The target, a HEAT repeat domain-containing protein from Polyangiales: MCPARAQIDDARVAARAWAHLLDVETSGANAVETLDTYVAHASSDASGRLLELVRHDERDNVRAHAVHAASKLGRVGDLRELLDILEQPPAVTWSVHIALLDACRTHALAPRGLDALRDVDRLDVQSALASL

The starting design, a 74-residue minibinder: ESELIERLIDGLSDDEIEEFLERLIEEYVKNSKENGDDSPESRQLRRLLFEFLEAVPKKAKRKRSQASAAKAAR

The site ran from the target's Asp10 along a largely hydrophobic helical face, including Val13, Ala14, Ala17, Trp18 and Leu21, with Arg16 and His20 alongside. It continued through a loop, Glu25 to Ser27, onto a polar patch of Asn30, Glu33, Thr34 and Thr37. The binder covered it with its second and third helices and the loop between them.

All structures and outcomes here were computed rather than measured, so every statement about binding is a prediction. Each trial mutated the working design, meaning the best binder so far.

## Trial 1: Lys59 and Ala60

Lys59 to Arg and Ala60 to Gly changed third-helix residues that both rested against the target's Asp10. Together they produced a predicted gain in binding and entered the working design. Arg59 formed a salt bridge with Asp10, while Gly60 kept alanine's backbone hydrogen bond to it. Neither mutation could be credited alone.

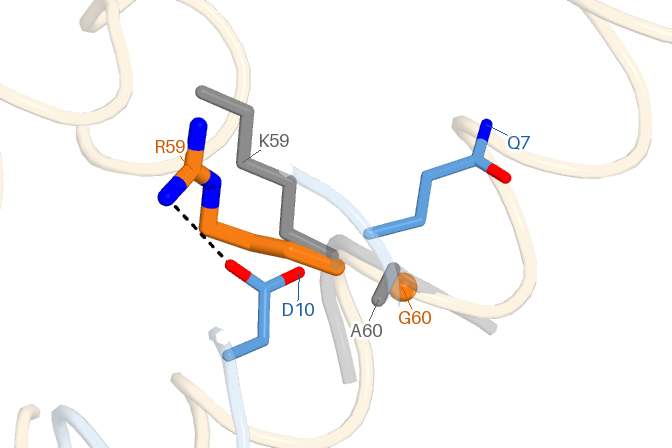
Lys59 to Arg and Ala60 to Gly by Gln7 and Asp10, with old side chains gray, new ones orange and target residues blue. Each close-up shows one of several predicted models, with close polar atoms joined by dashes; the text goes by what most predictions agree on, which may be fewer bonds.

## Trial 2: Arg46 and Lys63

Arg46 to Pro came with Lys63 to Ser. In the third helix, Arg46 formed salt bridges with the target's Glu25 and Glu33 and hydrogen bonds with Thr34 and the Asn30 backbone, while Lys63 had no steady partner. The variant was expected to bind far worse, and could not be placed reliably on the target. Proline probably both erased that network and disturbed the helix.

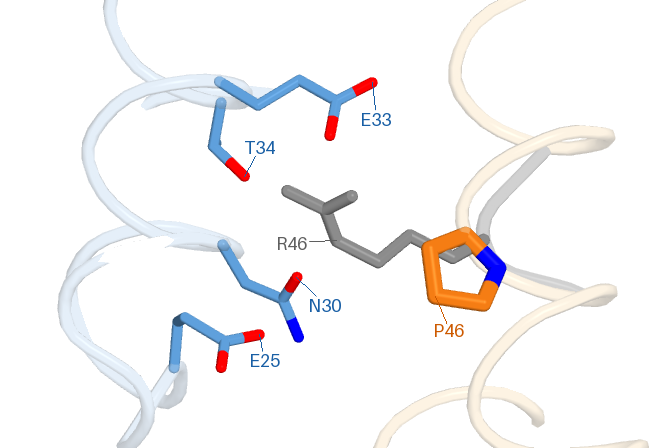
Arg46 to Pro among the target's Glu25, Asn30, Glu33 and Thr34.

## Trial 3: Phe50, Glu54 and Arg59

The mutations were Phe50 to Gly, Glu54 to Ser and Arg59 to His. Phe50 lay across the target's Trp18, Leu21, Glu33, Thr34 and Thr37, Glu54 met its His41, and Arg59 paired with its Asp10. Modelled binding was far worse, with no dependable docking. Glycine likely left a cavity and loosened the helix, though the other mutations may have contributed.

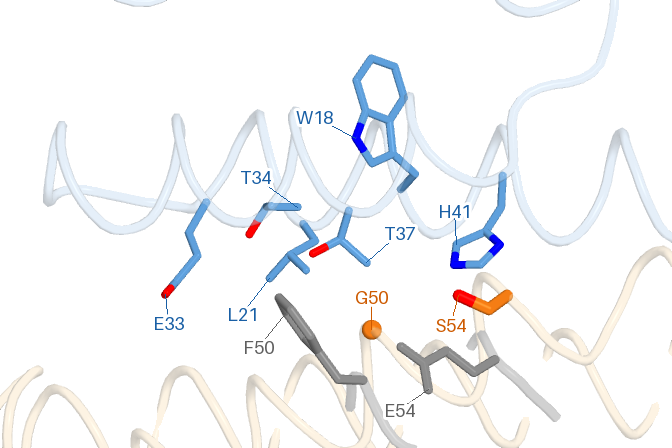
Phe50 to Gly and Glu54 to Ser near the target's Trp18, Leu21, Glu33 and His41.

## Trial 4: Glu18, Ser32 and Glu54

Glu18 to Arg, Ser32 to Ala and Glu54 to Thr came together. Glu18, in the second helix, formed a salt bridge with the target's Arg16, while Ser32 grazed its Thr26 and Glu54 leaned on its His41. Set against the working design, predicted binding was inferior. Thr54 still met His41, but Ala32 had no steady partner and Arg18 only brushed the target. Reversing the charge near Arg16 was a plausible cause.

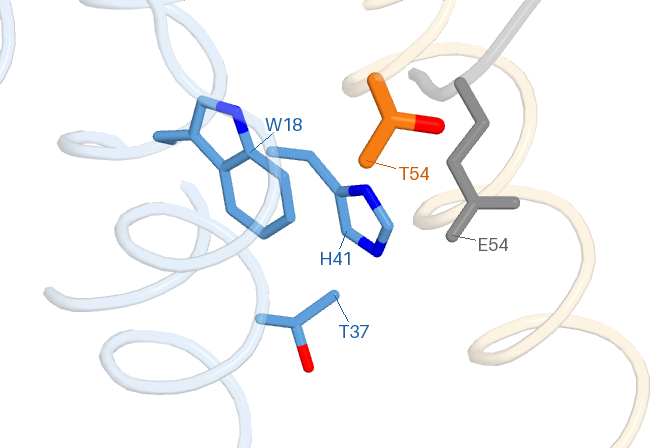
Glu54 to Thr beside the target's Trp18, Thr37 and His41.

## Trial 5: Leu21 and Asp37

In the binder, Leu21 to Glu replaced a residue lying on the target's Ala17, and Asp37 to Ser a loop residue hydrogen-bonded to its Ser27. Computed binding strength seemed lower than the working design's. Both new side chains made only glancing contact. A carboxylate probably suited the nonpolar surface around the target's Val13 and Ala17 poorly, although it was not tested alone.

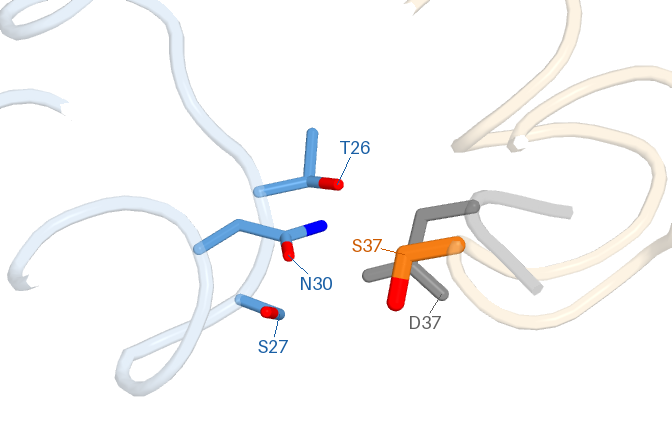
Asp37 to Ser by the target's Thr26, Ser27 and Asn30.

## Trial 6: Ile25, Phe50 and Leu53

Ile25 to Thr, Phe50 to Arg and Leu53 to Ile altered the middle of the interface. Ile25 touched the target's Ala17, His20 and Leu21, Phe50 spanned its Trp18, Leu21 and polar patch, and Leu53 covered its Ala17 and Trp18. The trio produced a gain in predicted binding and was carried forward.

Arg50 still lay against Trp18, but added a salt bridge to the target's Glu33 and hydrogen bonds to Thr34 and Thr37. Ile53 also reached the target's Ala14, while Thr25 kept only His20. Arginine's greasy stem and charged tip may suit this border between nonpolar and polar surfaces, though the gain belonged to the whole set.

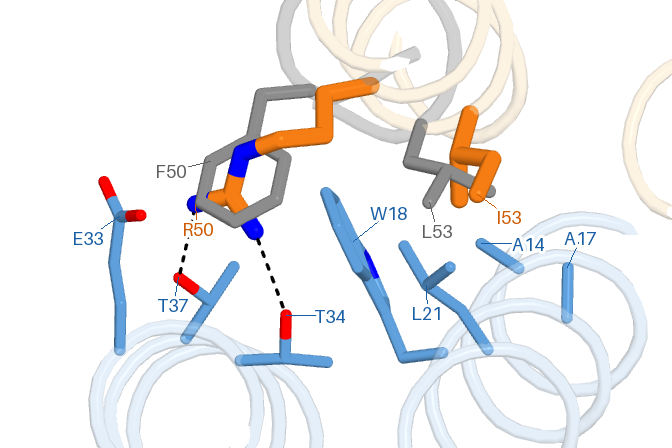
Phe50 to Arg and Leu53 to Ile against the target's Ala14, Ala17, Trp18, Glu33, Thr34 and Thr37.

## Trial 7: Asp37

Asp37 to Ala changed a loop residue that now hydrogen-bonded to the target's Thr26 and the backbone of Ser27. With alanine in place, the binder was predicted to bind better, and it became the working design. Ala37 only skimmed the target, but the binder's Ser32 gained a hydrogen bond to Thr26. Shedding a negative charge near the target's acidic residues may also have helped.

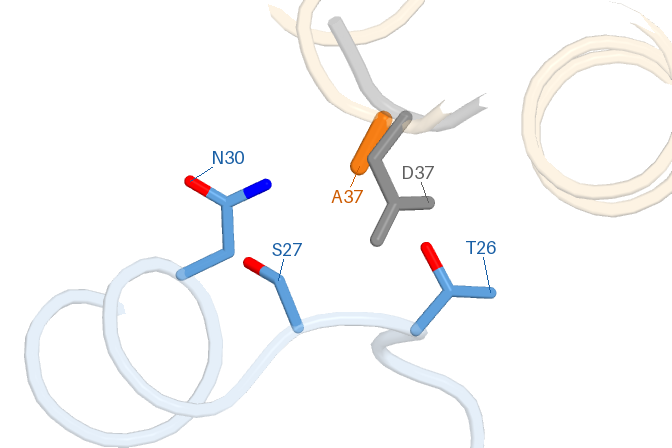
Asp37 to Ala by the target's Thr26, Ser27 and Asn30.

## Trial 8: Leu21 and Ile53

Leu21 to Met was paired with Ile53 to Ala. The binder's Leu21 now just grazed the target's Ala17, whereas Ile53 sat on its Ala14, Ala17 and Trp18. The computed interface was far worse, with no reliable bound arrangement. Alanine was probably too small to fill isoleucine's space, though methionine could have played a part.

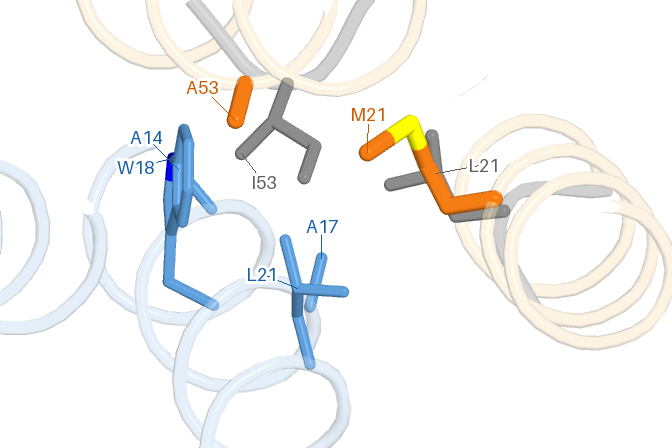
Ile53 to Ala and Leu21 to Met facing the target's Ala14, Ala17, Trp18 and Leu21.

## Trial 9: Glu18 and Arg46

Glu18 to Lys and Arg46 to Glu reversed two charges. Glu18 had paired with the target's Arg16, and Arg46 with its Glu25 and Glu33. Predicted binding was far inferior to the working design's, and the binder's placement became uncertain. Both positions likely traded attraction for repulsion.

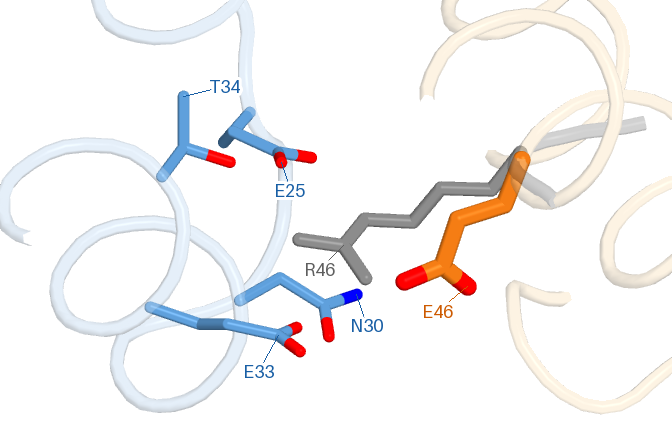
Arg46 to Glu, overlaid on the earlier pose, with the target's Glu25, Asn30, Glu33 and Thr34.

## Trial 10: Val29, Glu54 and Lys61

This trial combined Val29 to Leu, Glu54 to Asp and Lys61 to Leu. Val29 touched the target's Val24, Glu54 now rested on its Trp18, and Lys61 had no regular contact. Modelled binding strength seemed much lower, and no trustworthy complex emerged. Leucine at 29 may have crowded Val24, or aspartate fallen short of Trp18, but the cause stayed unresolved.

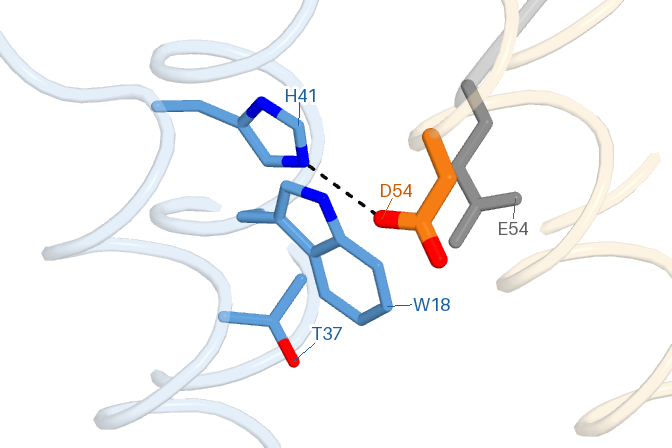
Glu54 to Asp near the target's Trp18, Thr37 and His41.

## Trial 11: Arg59 and Ala70

Arg59 to His replaced the salt-bridge partner of the target's Asp10, and Ala70 to Thr changed a residue without steady contact. The pair produced about no net change in predicted binding, so the working design stayed. His59 only brushed Asp10, and Thr70 found no partner. The salt bridge apparently added little.

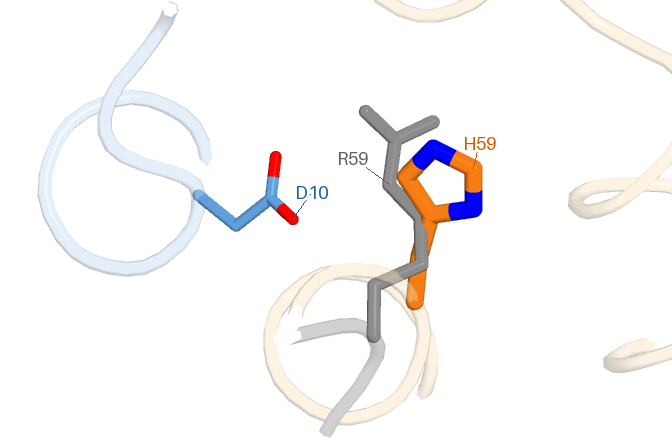
Arg59 to His beside the target's Asp10.

## Trial 12: Arg59

Arg59 to His was then made alone, again opposite the target's Asp10. The binder was expected to bind about as well as before, and the mutation was not kept. The salt bridge again gave way to faint contact, suggesting that Thr70 had not been masking a loss. Ion pairs can be worth little when water competes for both partners.

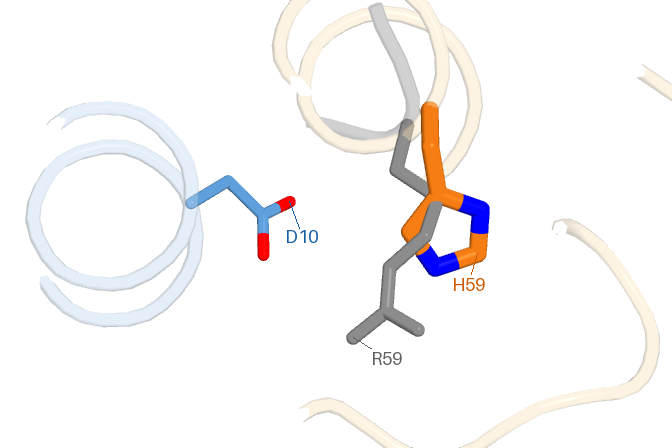
The lone Arg59 to His mutation with the target's Asp10.

## Trial 13: Thr25 and Arg64

Thr25 to Leu came with Arg64 to Met. Thr25 lay against the target's His20, while Arg64 made no lasting contact. The modelled interface was worse than the working design's. Leu25 added contact with the target's Leu21 and Met64 grazed its Pro3 and Gln7, but the binder's Ser32 lost its hold on Thr26. The second helix may have shifted, at a cost that outweighed the extra packing.

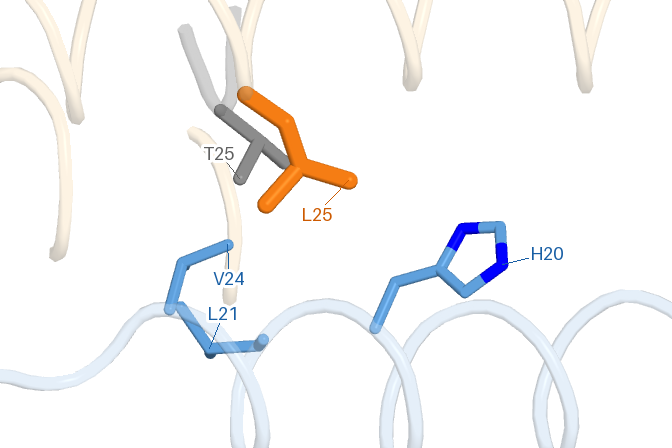
Thr25 to Leu by the target's His20, Leu21 and Val24.

## Trial 14: Arg46, Glu54 and Lys61

Arg46 to Lys, Glu54 to Asp and Lys61 to Arg all preserved charge. Arg46 bridged the target's Glu25 and Glu33, Glu54 touched its Trp18, and Lys61 had no steady partner. Predicted binding proved far inferior, with no credible docking. Lysine probably could not reproduce the hydrogen bonds of arginine's broad guanidinium group, but Asp54, shared with trial 10, was also suspect.

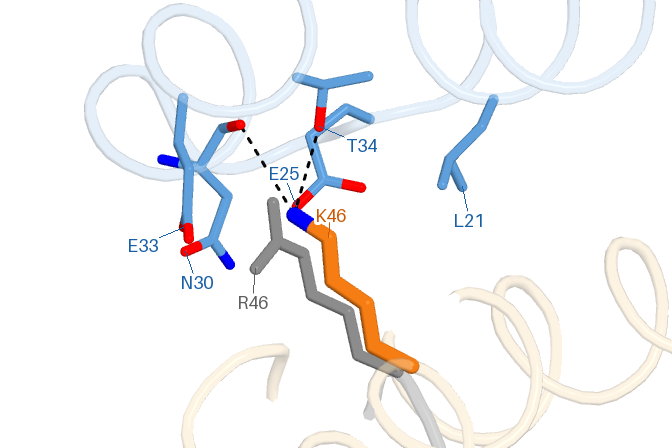
Arg46 to Lys among the target's Leu21, Glu25, Asn30, Glu33 and Thr34.

## Trial 15: Glu18 and Arg59

Glu18 to Met and Arg59 to Asp changed the salt-bridge partners of the target's Arg16 and Asp10, respectively. Computed binding strength seemed lower. Met18 settled against the target's Arg16 and Ala17 without pairing charges, and Asp59 merely skimmed its Arg12. Since histidine had been tolerated at 59, the likelier causes were the lost Arg16 bridge or repulsion from Asp10.

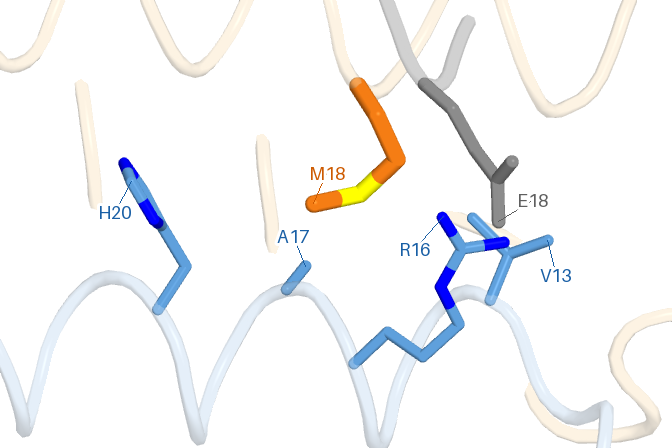
Glu18 to Met near the target's Val13, Arg16, Ala17 and His20.

## Trial 16: Tyr28

Tyr28 to Asn changed a second-helix residue that lay on the target's Leu21 and hydrogen-bonded to its Glu25. This single mutation produced a large loss in predicted binding, leaving no convincing pose. Asparagine can form hydrogen bonds, but it was probably too short to reach Glu25, and it had no ring to cover Leu21.

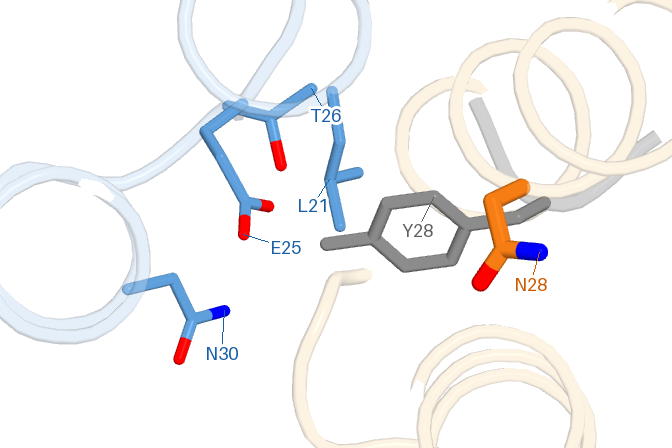
Tyr28 to Asn, overlaid on the earlier pose, with the target's Leu21, Glu25, Thr26 and Asn30.

## Trial 17: Leu49, Val56 and Arg64

Leu49 to Trp, Val56 to His and Arg64 to Ile all fell in the third helix. Leu49 touched the target's Leu21, Val56 fitted against its Asp10, Val13 and Ala14, and Arg64 had no steady contact. The binder was expected to bind much worse and could not be confidently positioned. The larger rings at 49 and 56 may have held the helices apart.

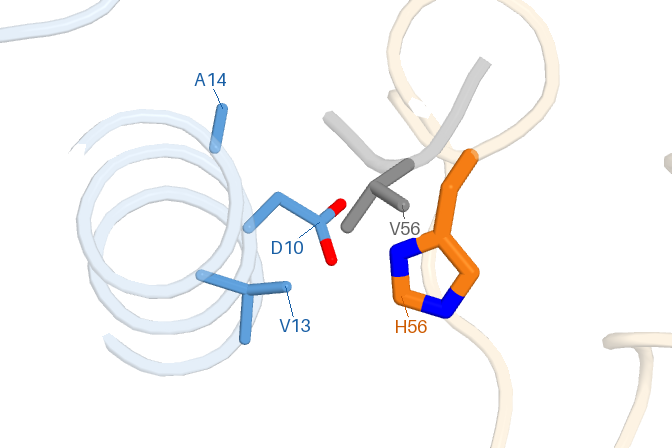
Val56 to His against the target's Asp10, Val13 and Ala14.

## Trial 18: Arg46 and Ile53

Arg46 to Lys was combined with Ile53 to Pro. Arg46 engaged the target's Glu25 and polar patch, and Ile53 covered its Ala14, Ala17 and Trp18. The predicted interface was far worse, with no well-defined complex. Proline likely disrupted the third helix, so lysine's own effect remained unknown.

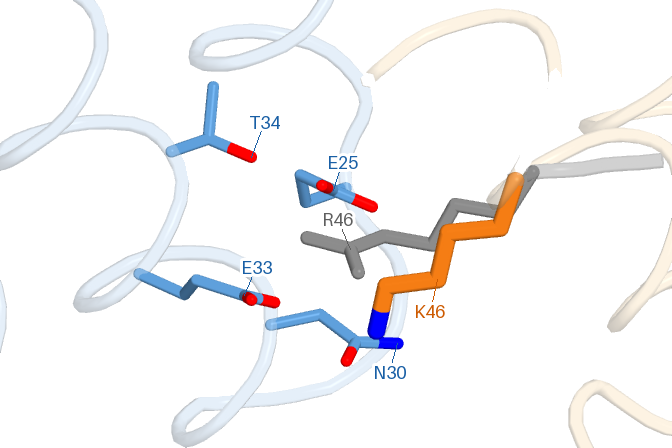
Arg46 to Lys, overlaid on the earlier pose, with the target's Glu25, Asn30, Glu33 and Thr34.

## Trial 19: Ile17, Tyr28 and Arg64

The mutations were Ile17 to Leu, Tyr28 to Gln and Arg64 to Ala. Ile17 grazed the target's Val13, Tyr28 held its Leu21 and Glu25, and Arg64 lacked a partner. Against the working design, modelled binding was far inferior, and the docking was unreliable. Given trial 16, losing tyrosine was the likeliest cause.

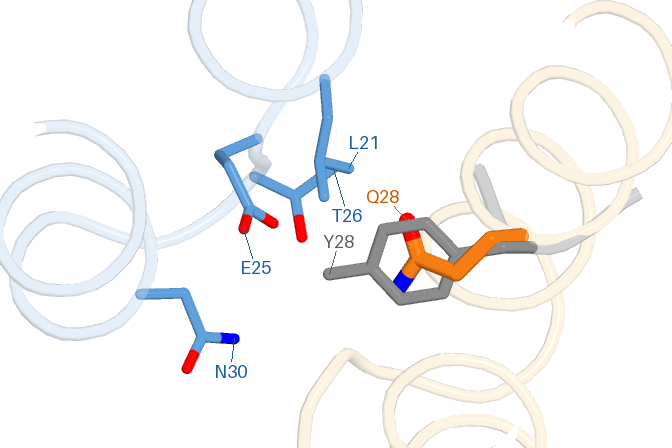
Tyr28 to Gln, overlaid on the earlier pose, with the target's Leu21, Glu25, Thr26 and Asn30.

## What this target wants

The best design overall came from trial 7: ESELIERLIDGLSDDEIEEFLERLTEEYVKNSKENGADSPESRQLRRLLREFIEAVPKRGKRKRSQASAAKAAR

It carried Ile25 to Thr, Asp37 to Ala, Phe50 to Arg, Leu53 to Ile, Lys59 to Arg and Ala60 to Gly. Its interface was modelled with confidence, and its predicted binding was far better than the starting design's.

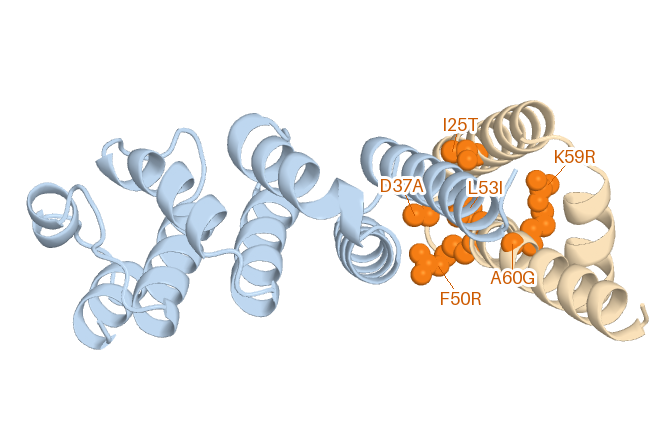
The final complex, with the target pale blue, the binder pale orange and side chains changed from the start as orange spheres.

The predictions favored a hydrophobic strip bordered by well-matched polar groups. Binder Tyr28, spanning the target's Leu21 and Glu25, had the clearest support. Arg46, between the target's Glu25 and Glu33, also appeared central: every variant lacking it fared far worse, though each carried other mutations. Arg50, adopted alongside Thr25 and Ile53, seemed to suit the boundary between the target's Trp18 and its polar patch.

Along the strip, the models favored moderately sized aliphatic side chains at binder positions 29, 49, 53 and 56. At the edges they preferred glutamate at 18, facing the target's Arg16, and alanine over aspartate at 37, while 59 accepted arginine or histidine. They disfavored designs that put proline in the third helix, set like charges face to face, shortened Tyr28 or Glu54, or brought cavities, bulky rings or a new carboxylate to the hydrophobic face.